A minibinder against an alphaproteobacterial glycosyltransferase

The starting design was a 63-residue minibinder that laid its fifth strand along a loop of the target, a glycosyltransferase from Alphaproteobacteria, with its first strand alongside.

Target sequence: MVSPRLSIFARLPVPGKVKTRLIPALGEEGAARLYARLLAQTVEVARGSGLDFELRVTGGEIAAFHELFGSDVAVVDQGEGDLGSKMARVGAPALLIGSDCPGITAPLLQAAAGALEDRRVVLGPANDGGYYLIGFREPVRFLFGDMAWSTPSVLSETLARLVRHGIGPAVLPELADIDTAEDLAQWPEFE

Starting binder: MKKRYKLQFGSKTYIIEIDEDGKLYVHVDDNSSYYEDDKDFLEKLGISMYLDENGILIIDIKR

Every structure and binding effect here was calculated, and none was measured. The binder's Leu57 and Ile59 made backbone hydrogen bonds with the target's Val171 and Pro169, while its Asp60 formed a salt bridge with Arg119. Binder residues Leu7, Phe9 and Ile61 leaned on a target helix around Leu159 and Val163. Each step mutated the best design so far, the parent. Throughout, residues numbered above 100 are the target's, and the rest are the binder's.

The first step combined I56V, L57N and I61F, and predicted binding was greatly reduced. These fifth-strand residues had rested on Leu172, Val171 and the Val163 region, respectively, and the variant could not be placed reliably. Polar asparagine may have suited Val171 poorly, or phenylalanine may have been too bulky.

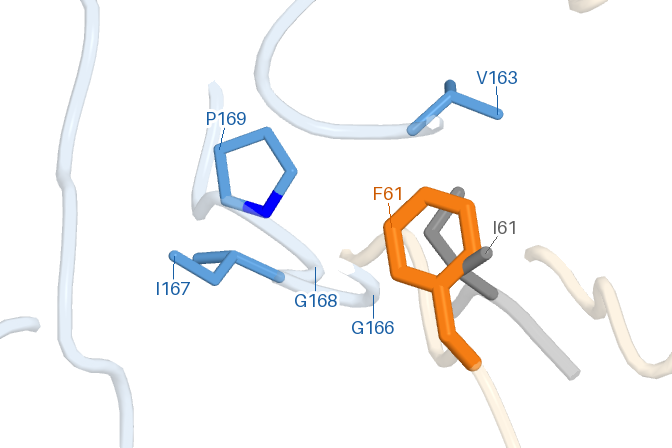
I61F beside target Val163 and Gly166 to Pro169, with the old side chain gray, the new one orange and target residues blue. In every panel, a dashed line is a polar contact in that particular model; the text counts only contacts that most of the models share.

With K3R and L45N, predicted binding improved. In the first strand, Lys3 had made no lasting contact, whereas Arg3 reached Pro173, although Gln8 lost its packing on Ser156. Position 45, in the binder's helix, stayed off the target. Arginine's reach offered a plausible explanation, but neither mutation was tested alone. This design became the parent.

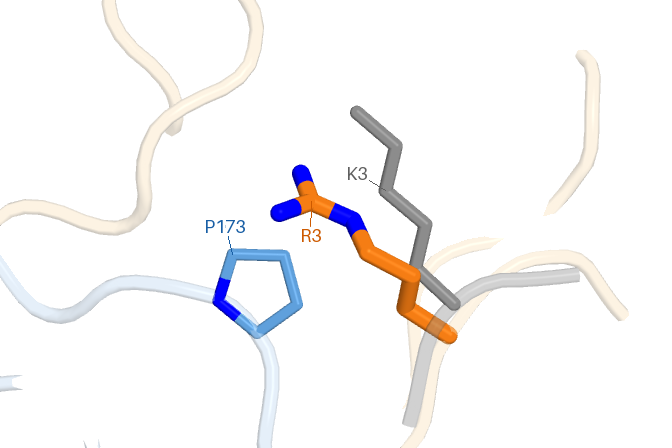
K3R with target Pro173.

R3E with L57F sharply reduced predicted binding, leaving no dependable model of the complex. Glutamate reversed the charge near Pro173, whose neighbor Glu174 is also acidic, and phenylalanine put a rigid ring where leucine had fitted against Val171. Either could have been responsible.

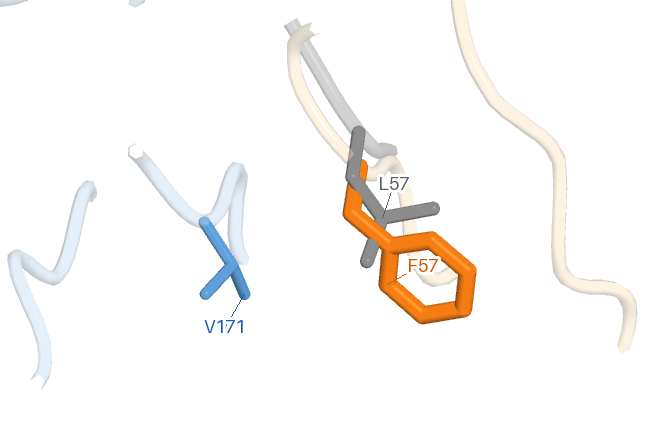
L57F with target Val171.

Next came F9M and L57E, and predicted binding was again much reduced. Phe9 had lain against Val163 and Leu57 against Val171, but the variant's position was uncertain. A charge beside a hydrophobic valine could be costly, as could exchanging a flat ring for flexible methionine.

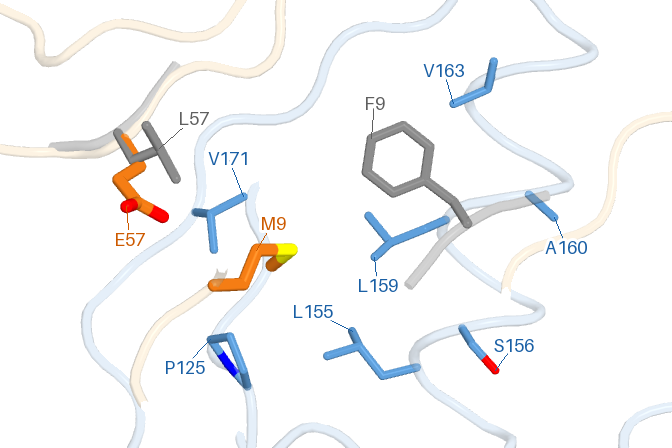
L57E and F9M with target residues including Leu159, Val163 and Val171.

Y5F, L57T and I58D together brought a large reduction in predicted binding. Tyr5 and Leu57 had both covered Val171, and Ile58 had covered Ala170. No trustworthy pose emerged, perhaps because two adjacent hydrophobic side chains in the pairing strand had turned polar.

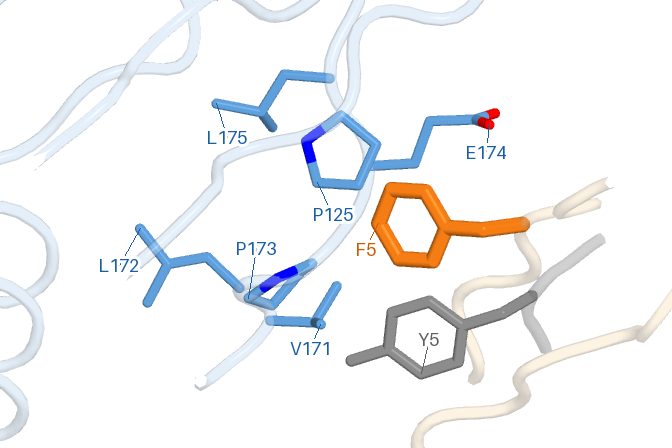
Y5F near target Pro125 and Val171 to Leu175, with the variant laid onto the parent's pose.

For Y50N, I56V and I59V, predicted binding was reduced. Asn50, in the fourth strand, lost tyrosine's faint touch on Arg119. Both valines kept the isoleucines' contacts, position 56 with Ala170 and Leu172, and position 59 with Arg119 and Pro169. Each was one carbon smaller, however, so the packing may have been thinner.

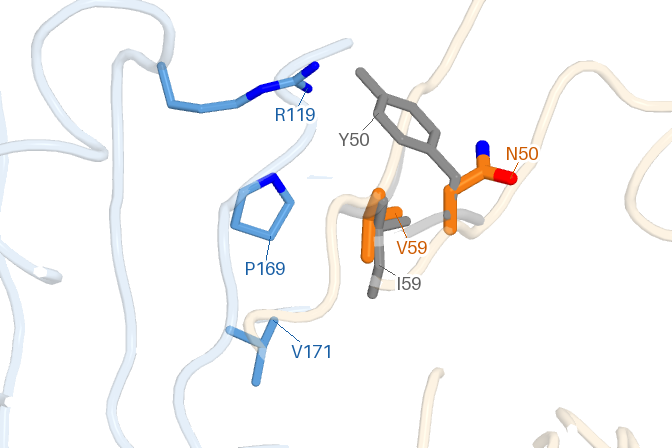
I59V and Y50N with target Arg119, Pro169 and Val171.

Predicted binding was heavily reduced by I59V, D60N and I61K, and the binder found no reliable placement. Val59 had been compatible with a pose in the preceding step, which cast suspicion on its companions. Asparagine removed the charge that paired with Arg119, and lysine brought one to where isoleucine had met Val163 and Gly166.

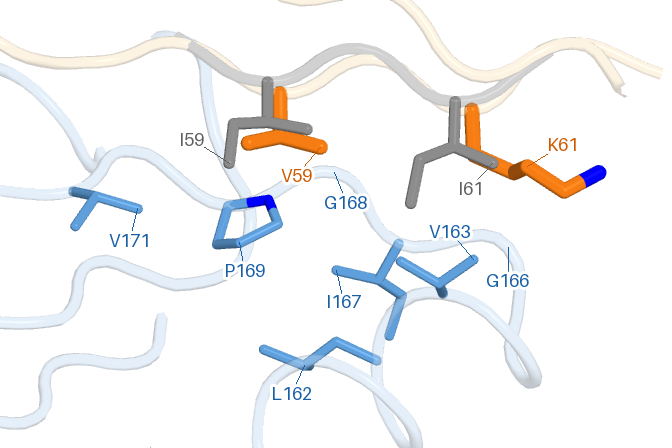
I59V and I61K with target residues including Val163, Gly166 and Pro169.

The combination of F9L, I59N and D60Q also left predicted binding far lower, with the pose unresolved. It shrank the side chain on Val163, made the one on Pro169 polar, and neutralized the partner of Arg119. Asparagine also favors strands less than isoleucine does, which might have weakened the backbone pairing.

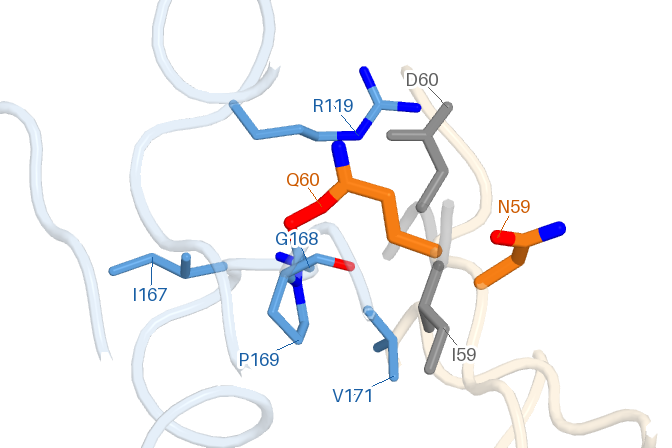
I59N and D60Q with target residues including Arg119, Pro169 and Val171.

After K6P, Q8E and Y25K, predicted binding was greatly improved. The mutated residues' own contacts explained little: position 6 stayed off the target, Glu8 lost glutamine's light touch on Ser156, and Lys25, in the third strand, only brushed Val163. The binder shifted, however. Phe9 moved from Val163 to Val171, Leu172 and Pro173, while Tyr5 left Val171 and Ile61 left Gly166. Proline, which restricts the backbone, may have reshaped the first strand. All three mutations were carried forward.

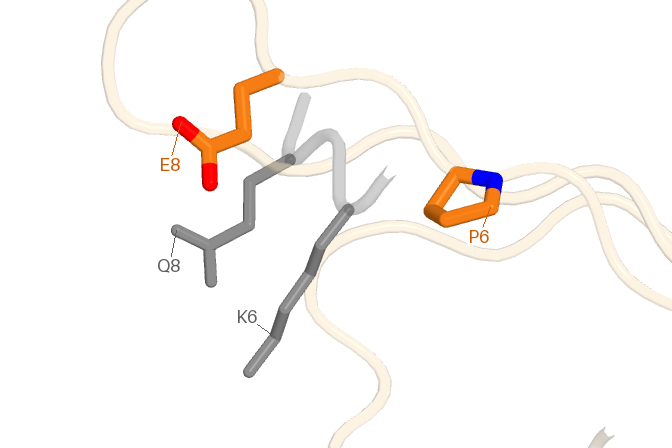
Q8E and K6P, with the old binder laid onto the new pose and no target residue close enough to draw.

Y34L, E43K and K44E reduced predicted binding substantially. These loop and helix positions had no stable target contact before or after. Elsewhere, Val28 gained a backbone hydrogen bond to Ser156, while Lys12 lost its hydrogen bond to the Ala126 backbone and its packing on Leu155. The effect was presumably indirect, perhaps acting through the binder's fold.

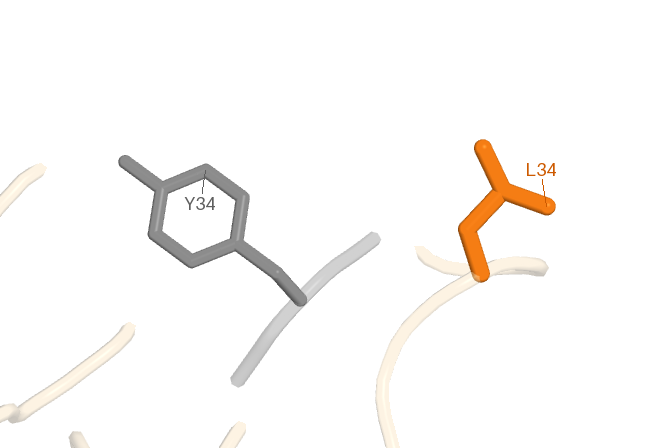
Y34L, with the old binder laid onto the new pose and no target residue close enough to draw.

The next step introduced K25I, I59M and I61T, and predicted binding was severely reduced. Lys25 had only grazed Val163, but Ile59 had rested on Pro169, and Ile61 on Val163 and Gly168. The variant had no credible pose. Flexible methionine and polar threonine may have filled those sites less well.

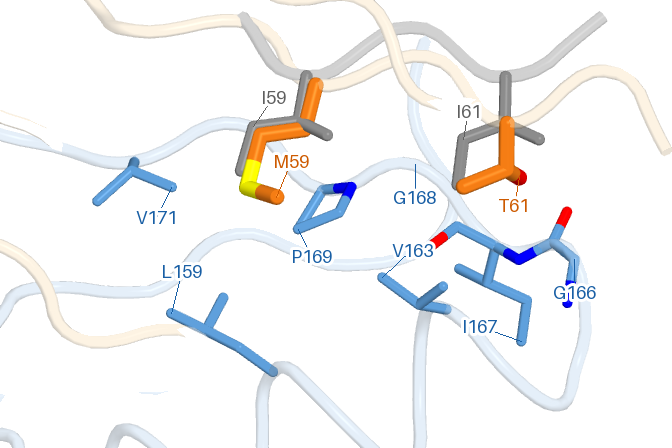
I59M and I61T with target residues including Val163, Gly168 and Pro169.

F9V, F41L and I61V improved predicted binding, and the pose moved again. Val9 gave up phenylalanine's contacts with Val171 through Pro173, and position 41, in the helix, remained off the target. Val61 kept Val163 and exchanged Gly168 for Gly166 and Ile167. Ser11 and Lys12 lost their hydrogen bonds to Glu174 and Ala126, but Arg3 now lay against Glu174, and Tyr5 against Pro125 and Leu155. Smaller side chains may have let the first strand settle differently, though no single mutation could be credited. This became the parent.

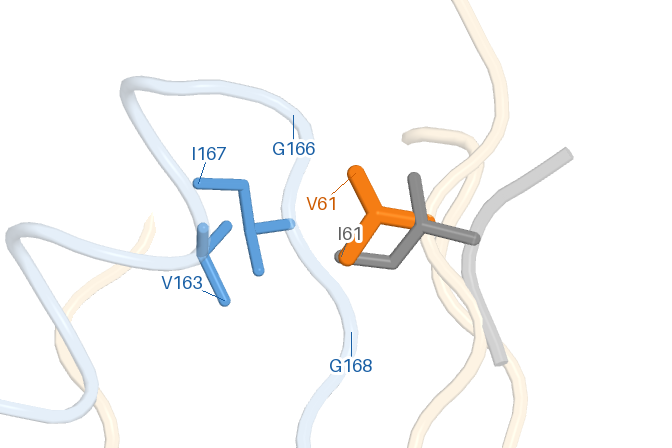
I61V with target Val163, Gly166, Ile167 and Gly168.

With R3Y, E8D and I58L, predicted binding was reduced. Tyr3 still lay on Glu174 but lacked arginine's hydrogen bond to the Leu172 backbone. Asp8, like Glu8, scarcely reached Ala160. Leu58 kept Ala170 and added Arg119, while Ile56 lost Ala170. Losing the hydrogen bond and a positive charge near Glu174 may have outweighed the added packing.

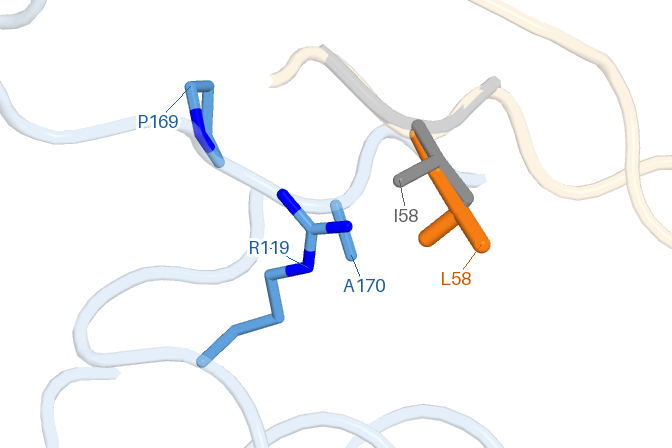
I58L with target Arg119, Pro169 and Ala170.

A steep reduction in predicted binding followed R3E, L57D and I59V, and no pose could be trusted. Glutamate replaced the arginine that had held Leu172 and Glu174, inviting repulsion from the latter. Aspartate replaced the leucine on Val171, and valine trimmed the side chain on Pro169. The two new acids were the likelier causes.

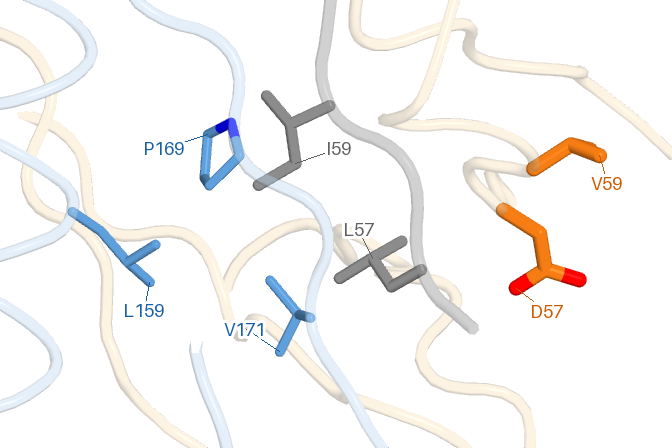
I59V and L57D near target Leu159, Pro169 and Val171, with the variant laid onto the parent's pose.

Y5F, P6V and I56L left predicted binding strongly reduced. Phe5 kept Pro125 and Leu155 and added Val171, but without a hydroxyl it lost the hydrogen bond to Glu174. Val6 touched Ser156 as proline had. Leu56 retained Leu172 but lost Ala170, and Leu7 lost Val163. These conservative-looking hydrophobic swaps had apparently loosened several contacts at once.

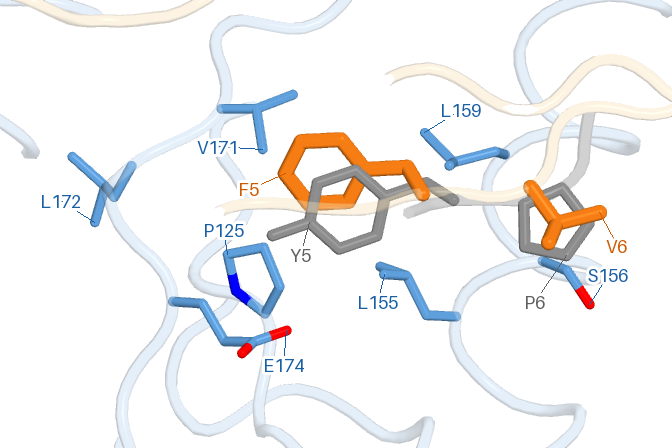
Y5F and P6V with target residues including Pro125, Leu155, Ser156 and Glu174.

Under N31D and I47V, predicted binding was essentially unchanged. Loop position 31 stayed clear of the target, and in the fourth strand, Val47 only skimmed Val163 where isoleucine had packed against it. That contact seemed to matter little, and the parent was retained.

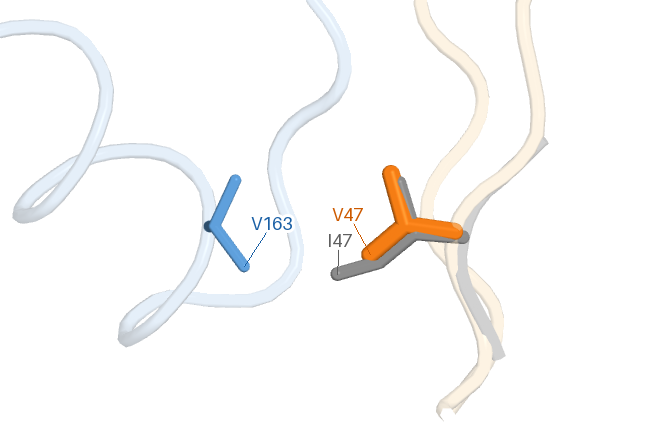
I47V with target Val163.

The best design overall carried K3R, K6P, Q8E, F9V, Y25K, F41L, L45N and I61V. Its modelled interface was confident, and its predicted binding was greatly improved over the start.

Final binder: MKRRYPLEVGSKTYIIEIDEDGKLKVHVDDNSSYYEDDKDLLEKNGISMYLDENGILIIDVKR

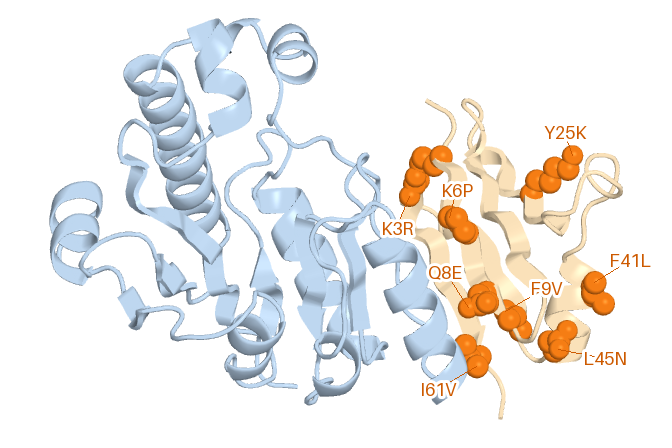
The final complex, with the target pale blue, the binder pale orange and side chains differing from the start as orange spheres.

What, then, did this target want? The predictions favored a binder strand hydrogen-bonded to the target backbone at Pro169 and Val171, carrying aliphatic side chains: Ile56 and Ile58 over Ala170, Leu57 on Val171, Ile59 on Pro169 and a compact Val61 near Val163 and Gly166. They favored an acid at position 60 for Arg119. In the first strand, they favored Arg3 and Tyr5 for their hydrogen bonds to Leu172 and Glu174, with Pro6 and Leu7 against the target helix.

The predictions disfavored acids at position 3, loss of the Tyr5 hydroxyl or the Asp60 charge, and polar or aromatic residues at positions 57 and 61. Every variant that replaced Leu57 lost its reliable pose. Since mutations always came in groups, each of these preferences remained an inference.